Client: The target is ribosomal RNA small subunit methyltransferase G: MNVGSNEEAETLRHLFGVRWPLVVRYVEWLSTAGLERGLIGPAEVDRLWERHIANCAALAPLIPVDQRVIDVGSGAGLPGIVLALARPDLEVLLIEAMSRRTAFLREVVADLGLRDVTVENSRAENVACTAPVVTARAVAPLPRLVKNVAHLLEPGGVLLALKGARVWQEVHAAEHLLAKLGYQPGVEVLTVRAVAGQLTVQRDADASNDRRWATVVRVIKQ

The starting binder is this nanobody, numbered sequentially along its chain: QVQLVESGGGLVQAGGSLRLSCAASGSISGLYYMGWYRQAPGKQREVVATSFNGIILEYADSVKGRFTISRDNDKNTVDLQMNNLKPEDTADYYCRALTFTINEKSNKYWGQGTQVTVSS

Computed backbone of the complex, before any changes:
């Protein structure tokens, strides 16, 4: 397992606790069937723990206890399955438009015994239900993402989107759309790091230290 | 089967401090969450502070900077240190625990509660 320092690897393992064996099994699914079926690229296999498991787990401290979560464009189950493993109190709906990907998701969910995870083969635009939390990773640039998922959010609900180096460009491009789409003004950019054996959340544009697990955009629906 | 026992509630003047404690016993091997909720008269029960294995700590906005959740792994207790108490903190405080076993949903447990009254 290569997720950074030995301390960070320990924090990740302790986050999952007694469910750590299920995480190891999920990584095996990703590196075998996920690769074979084209859900994970060959270049990603060497970085599954850092790029996928730790990155997706960084959403866990941002979700209140017992929430329902819709994971849009779930793909190979990232972040949705990682969240379900870290947070068994959550009820998670995985939305994925491609039948080949939903077949993979259903097999993984069954093998891991994730009874609180449901898979829906649909485009996000066609889903009628709502949730207090919507998650996304690598689905769309923020301007398009906020348009496509606005109807999935309950009033007061939050969109949590995992983003990369272009996060501020995407925030700039999306800000003028928020009011007309029914979002509260403003977009938060959050950094999640492992510090002293805990996951800490920081609003920080000054993050030169790249030991962060994730950068997360948070947008709140009115 | 998990049993939760709260202690430390009582009457305190505004600006004062109290420390609540919750001890978990029984079938606790799959215990991954302990936290504190409160319910004021006429209001819905709300989360105050949560600890997921000591790795993730969460606080209600109304208590940040004043309350601290901590966990003693040796004794399977979770404490809530409450500083700079306000009349608005008056409520029944409940300990909650969640356990997980592979292939089953989380089991949810509540304590019986301890009353905190903050006088002005």
């Amino acid at each position: 397992m290569n997720v950074g320092s030995n301390e960070e690897a320990e924090t990740l393992r302790h986050l999952f606790g007694v469910r750590w064996p299920l995480v190891v099994r999920y990584v095996e699914w990703l590196s075998t069937a996920g690769l074979e079926r084209g859900l994970i690229g060959p270049a990603e296999v060497d970085r599954l723990w850092e790029r996928h498991i730790a990155n997706c787990a960084a959403l866990a401290p941002l979700i209140p206890v017992d929430q329902r979560v819709i994971d849009v464009g779930s793909g190979a189950g990232l972040p949705g399955i990682v969240l379900a493993l870290a947070r068994p109190d959550l009820e998670v709906l995985l939305i994925e438009a491609m039948s080949r990907r939903t077949a993979f998701l259903r097999e993984v969910v069954a093998d891991l015994g994730l009874r609180d995870v449901t898979v829906e083969n649909s485009r996000a635009e066609n889903v009628a239900c709502t949730a207090p939390v919507v998650t996304a990773r690598a689905v769309a640039p923020l301007p398009r993402l906020v348009k496509n998922v606005a109807h999935l959010l309950e009033p007061g609900g939050v969109l949590l989107a995992l983003k990369g180096a272009r996060v501020w460009q995407e925030v700039h491009a999306a800000e003028h759309l928020l009011a007309k789409l029914g979002y509260q003004p403003g977009v938060e950019v959050l950094t999640v790091r492992a510090v002293a054996g805990q996951l800490t959340v920081q609003r920080d544009a000054d993050a030169s230290n790249d030991r962060r697990w994730a950068t997360v955009v948070r947008v709140i629906k009115q | 089967q998990v049993q939760l026992v709260e202690s430390g509630g009582g009457l305190v003047q505004a600006g004062g401090s109290l420390r609540l404690s919750c001890a978990a016993s029984g079938s606790i091997s799959g215990l991954y969450y302990m936290g504190w909720y409160r319910q004021a008269p006429g209001k819905q029960r709300e989360v105050v502070a949560t600890s997921f294995n000591g790795i993730i700590l969460e606080y209600a906005d109304s208590v940040k900077g004043r309350f601290t959740i901590s966990r003693d792994n040796d004794k399977n207790t979770v404490d809530l240190q409450m500083n700079n108490l306000k009349p608005e903190d008056t409520a029944d405080y409940y300990c909650r625990a969640l356990t997980f076993t592979i292939n089953e949903k989380s089991n949810k447990y509540w304590g019986q509660g301890t009353q905190v009254t903050v006088s002005s």

Consultant: Every structure and binding outcome here is computed rather than measured.

Client: The first candidate is R96Y, in the binder's CDR3 loop, where R96 forms a salt bridge with target D66. Can it out-bind the starting design?

Consultant: No, it is predicted to fall far short. The variant cannot be placed reliably on the target, so blaming the lost charge pair is only an inference.

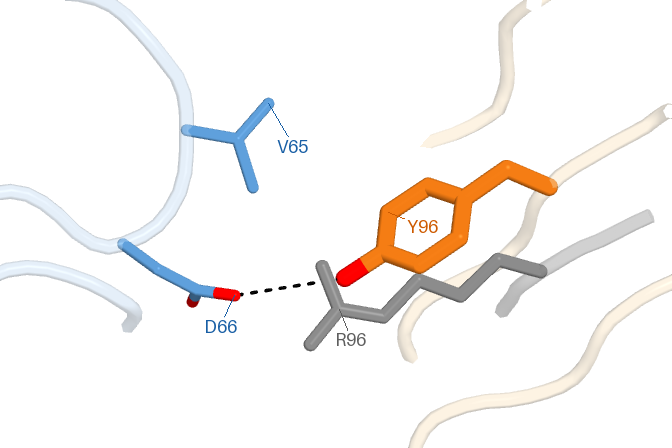
R96Y beside target V65 and D66, with the old side chain gray, the new one orange and target residues blue. In every panel, a dashed line is a polar contact in that particular model; only those that persist from model to model count as bonds in the text.

Client: In CDR2, G54 grazes target G197 and Q198, while I56 rests against target L15, A60, P61 and L199. Would G54Y with I56Y bind less well than the incumbent, still the starting design?

Consultant: Yes, less well in the model. Y56 keeps those partners and Y54 makes a backbone hydrogen bond to target Q198, but binder L57 and N103 lose contacts. The added bulk may shift the fit, though neither replacement can be blamed alone.

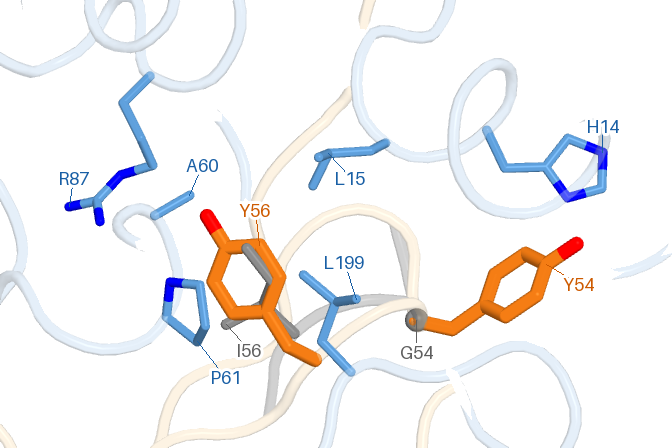
G54Y and I56Y with target H14, L15, A60, P61, R87 and L199.

Client: Binder I55 lies against target T11, H14 and L15, and shares a backbone hydrogen bond with target L199. Is I55K better, worse or the same?

Consultant: Far worse, by prediction, with no dependable binding arrangement. A charged lysine probably suits this largely nonpolar contact poorly.

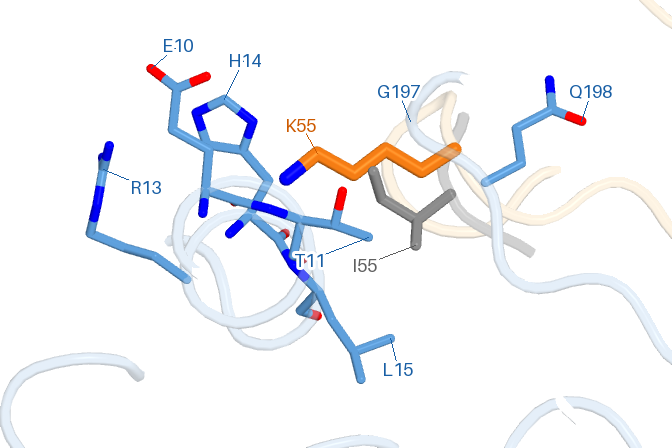
I55K laid onto the earlier design's pose, near target T11, H14 and L15.

Client: Can I55W, offering those same neighbours a large aromatic ring, out-bind the incumbent?

Consultant: No, it is expected to fall far short, and its placement is also uncertain. Hydrophobicity alone seems insufficient here; shape probably matters too.

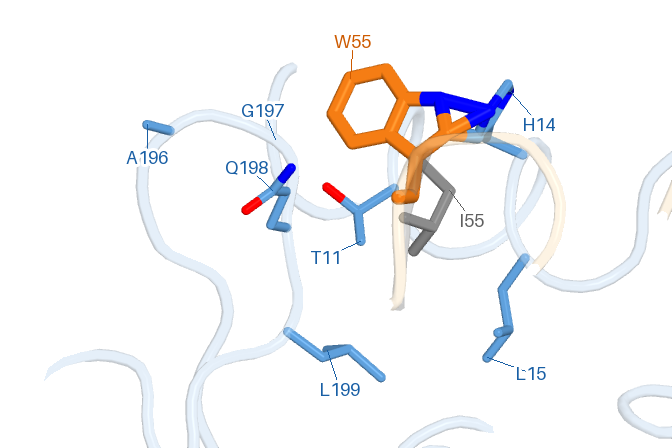
I55W with target T11, H14, L15 and L199.

Client: Binder E58 only skims the target's A60 to V65 stretch and R87. Would E58R bind less well?

Consultant: Yes, predicted binding is weaker. Arginine hydrogen-bonds to the backbone of target P61 and leans on P64, so the contacts don't explain the decline.

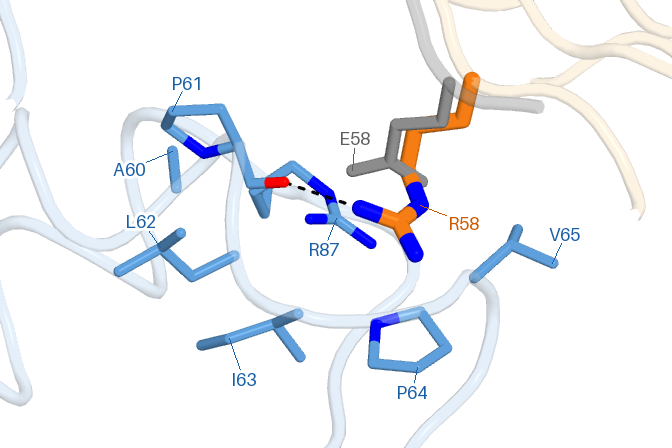
E58R with target P61, P64, V65 and R87.

Client: I56F changes the binder residue lying against target L15, A60, P61 and L199. Is this candidate better, worse or the same?

Consultant: Better in the predictions, and it becomes the incumbent. F56 keeps target L15, A60 and P61, while binder I55 now leans on L199. Binder G54 gains a backbone hydrogen bond to target Q198 as L57 lets go of it. The ring plausibly fills this nonpolar patch more fully.

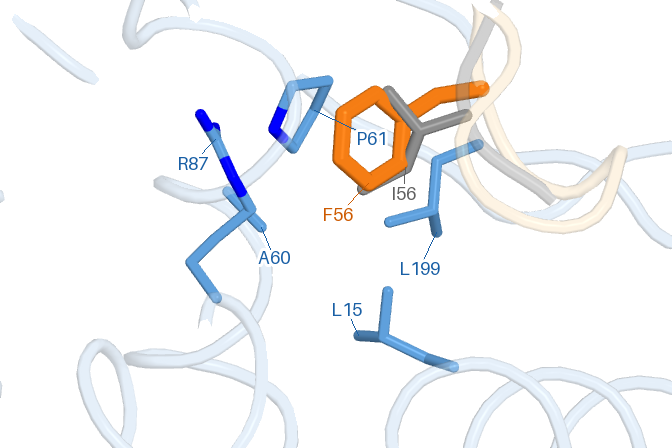
I56F with target L15, A60, P61, R87 and L199.

Client: Binder L57 now has no lasting contact. Can L57E out-bind the incumbent?

Consultant: No, it is a predicted tie, so the incumbent stays. Glutamate hydrogen-bonds to target Q198, but binder N103 loses its backbone bond to target R115, perhaps cancelling the gain.

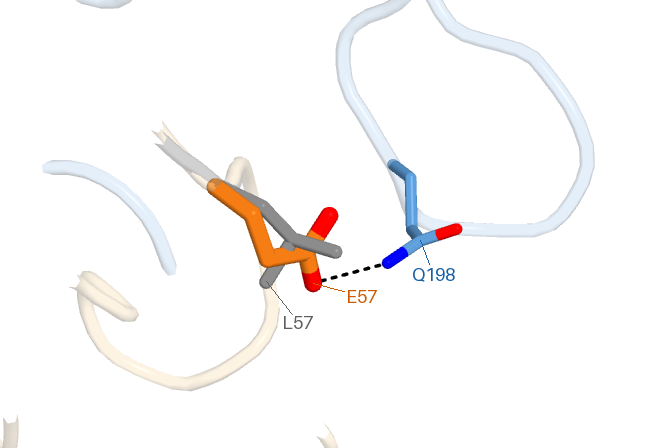
L57E beside target Q198.

Client: Binder I55 now nestles against target H14, L15 and L199, retaining its backbone bond with L199. Would I55Y bind less well?

Consultant: Yes, far less well, as modelled. Tyrosine still meets H14 and L15 but loses both links to L199. Together with lysine and tryptophan, this suggests that a compact, branched side chain lets the two backbones pair.

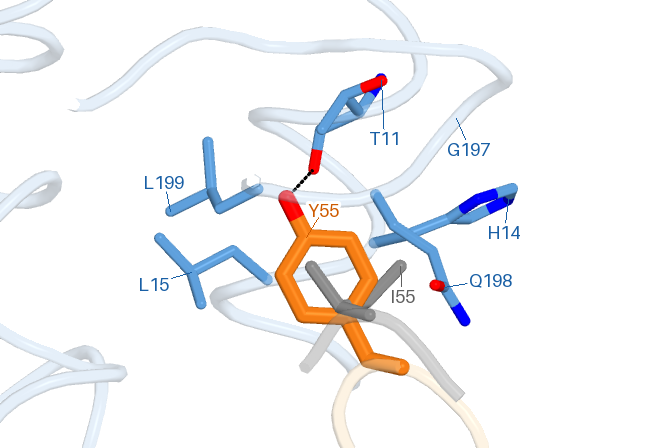
I55Y with target H14, L15, Q198 and L199.

Client: The next candidate combines L57E with K108R in CDR3. Neither original residue holds on to the target consistently. Better, worse or the same?

Consultant: Better, by prediction, and both replacements carry forward. E57 hydrogen-bonds to target Q198, while R108 forms a salt bridge with target D66 and a hydrogen bond to the backbone of D89. Since L57E alone ties, arginine probably supplies the gain, its broad charged head reaching both partners.

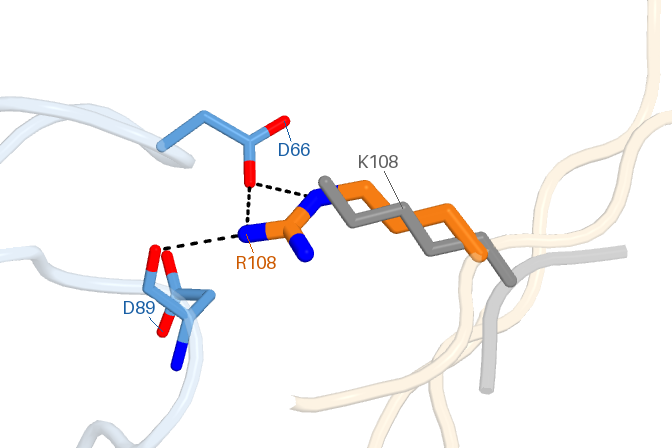
K108R with target D66 and D89.

Client: Binder N103 makes backbone hydrogen bonds with target G113 and R115. Can N103T out-bind the new incumbent?

Consultant: No, it falls short in the model. Threonine merely brushes those residues. Even backbone bonds depend on the side chain, and threonine's branching may alter the loop's shape.

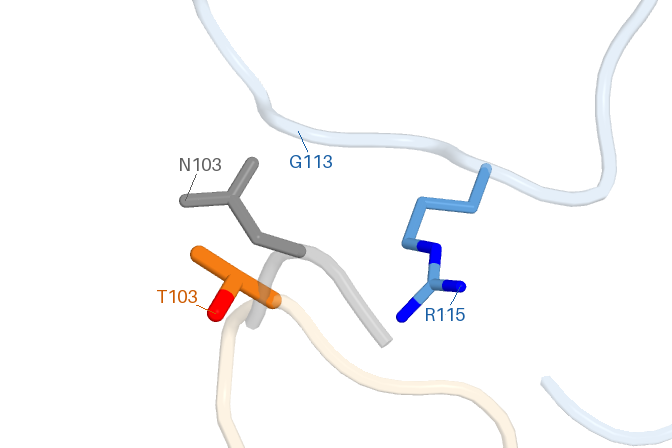
N103T with target G113 and R115.

Client: In CDR3, S106 hydrogen-bonds to the backbone of target P88. Would S106P bind less well?

Consultant: No, it is predicted to bind better, and it becomes the incumbent. Proline sits against P88, binder Y33 gains contact and a hydrogen bond with target D66, and binder I55 reaches target Q198. Binder N53 loses its bond to target H14, and R96 its salt bridge to D66. Proline may stiffen the loop in a useful shape, outweighing those losses.

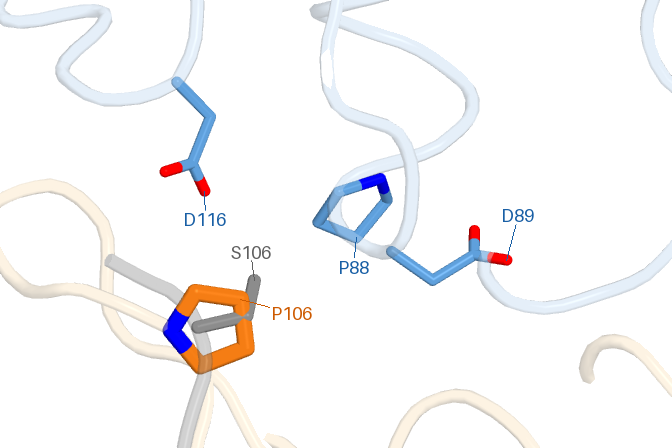
S106P with target P88, D89 and D116.

Client: Binder F56 covers target L15, A60 and P61. Is F56H better, worse or the same?

Consultant: Far worse, as computed. Histidine retains only P61, and binder Y33 loses its hold on target D66 and D89, although the N53 and R96 bonds return. A smaller, more polar ring probably covers this hydrophobic patch poorly.

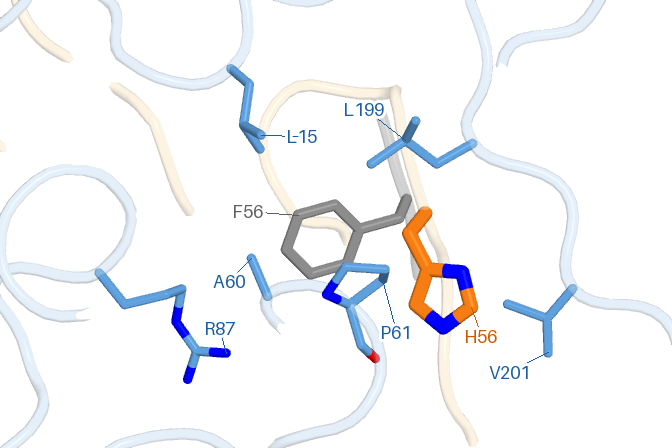
F56H with target L15, A60, P61 and L199.

Client: In CDR1, Y33 touches target V65, D66 and D89 and hydrogen-bonds to D66, while F56 occupies its nonpolar patch. Can Y33W with F56Y out-bind the incumbent?

Consultant: No, it is expected to fall far short. W33 keeps only V65, and binder E58 loses contacts with target P64 and V65. Y56 still covers the patch and adds target L199. Losing the Y33 hydroxyl may hurt, as may burying one at position 56; this candidate cannot separate them.

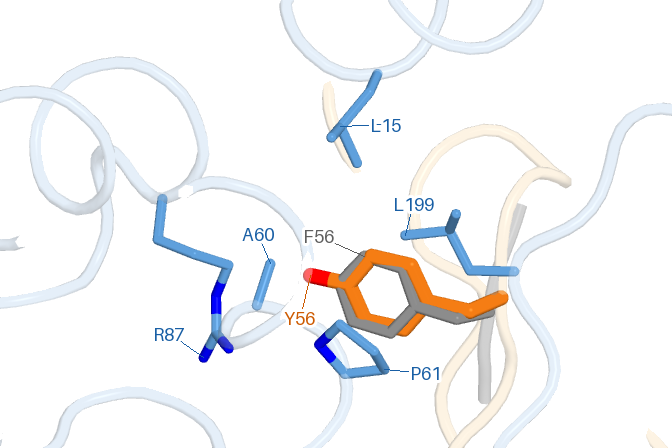
F56Y with target L15, A60, P61, R87 and L199.

Client: In CDR3, F100 sits among target V18, R19 and P88. Would F100Y bind less well?

Consultant: Yes, the model has it binding less well. Tyrosine keeps those neighbours and adds a hydrogen bond to R19, so the contacts offer no clear cause. Stripping water from the hydroxyl may cost more than the bond returns.

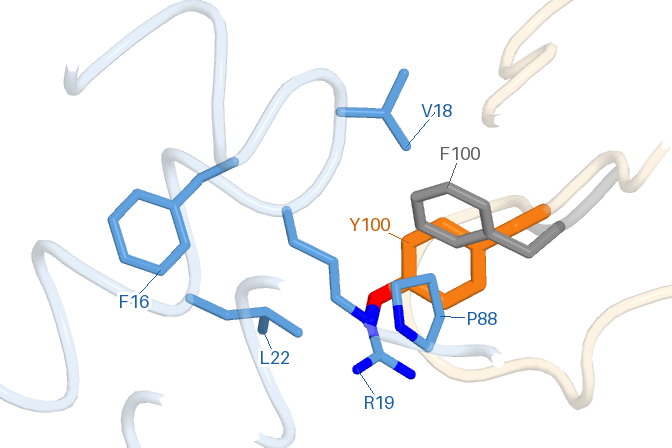
F100Y with target V18, R19 and P88.

Client: Y33N replaces the binder tyrosine spanning target V65, D66 and D89. Is it better, worse or the same?

Consultant: Worse, by prediction. Asparagine scarcely reaches V65, and binder R108 loses its bond to target D89, although binder Y32 gains bonds to target R87 and D89. Asparagine is presumably too short to stand in for the ring and its hydroxyl.

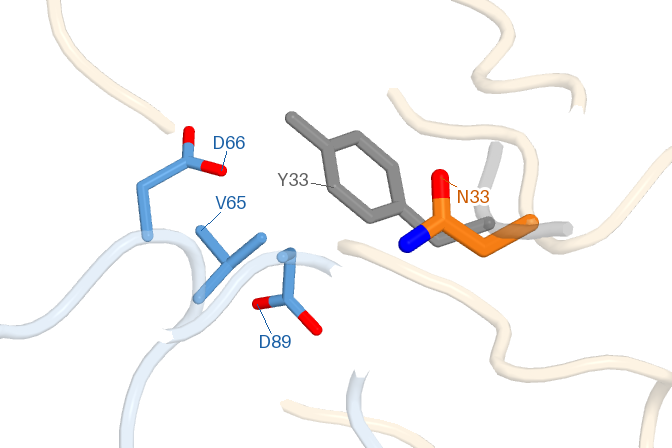
Y33N with target V65, D66 and D89.

Client: F100M swaps the binder ring against target V18, R19 and P88 for a flexible chain. Can it out-bind the incumbent?

Consultant: No, its predicted binding falls short. Methionine keeps those partners and binder I102 gains target P21, but binder Y32, Y33 and N103 each lose some contact. The rigid ring may brace the surrounding interface better.

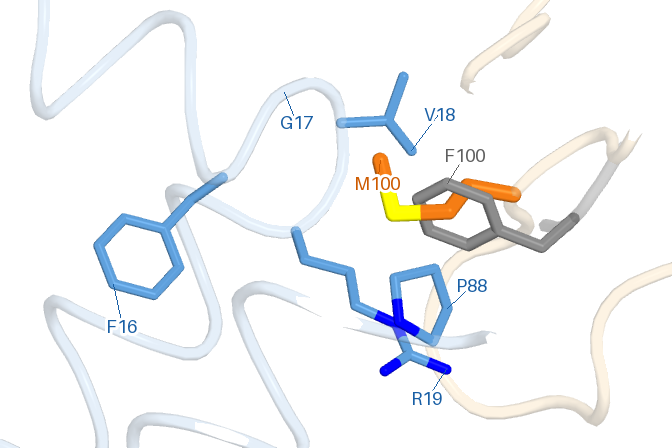
F100M with target V18, R19 and P88.

Client: Which design comes out best overall?

Consultant: The one carrying I56F, L57E, S106P and K108R, which has a confidently modelled interface and is predicted to bind far better than the start: QVQLVESGGGLVQAGGSLRLSCAASGSISGLYYMGWYRQAPGKQREVVATSFNGIFEEYADSVKGRFTISRDNDKNTVDLQMNNLKPEDTADYYCRALTFTINEKPNRYWGQGTQVTVSS

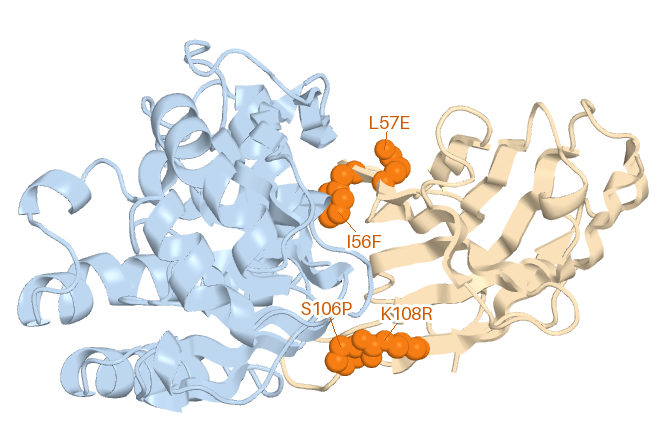
The final complex, with the target pale blue, the binder pale orange and side chains that differ from the start as orange spheres.

Client: What does this target want from a binder?

Consultant: The predictions favor closely fitted nonpolar side chains: isoleucine at binder position 55, against target H14, L15 and L199; phenylalanine at 56, over target L15, A60 and P61; and phenylalanine at 100, among target V18, R19 and P88.

For the target's acidic D66 and D89, they favor tyrosine at 33 and arginine at 108. Proline at 106 suits target P88, and asparagine at 103 preserves backbone bonding to target R115. Glutamate at 57 appears neutral alone. Arginine at 96 is worth keeping over tyrosine, though its salt bridge is absent from the final design.

They disfavor lysine or large rings at 55, histidine at 56, arginine at 58, asparagine at 33, threonine at 103, and tyrosine or methionine at 100. An added hydrogen bond alone is no assurance of better predicted binding.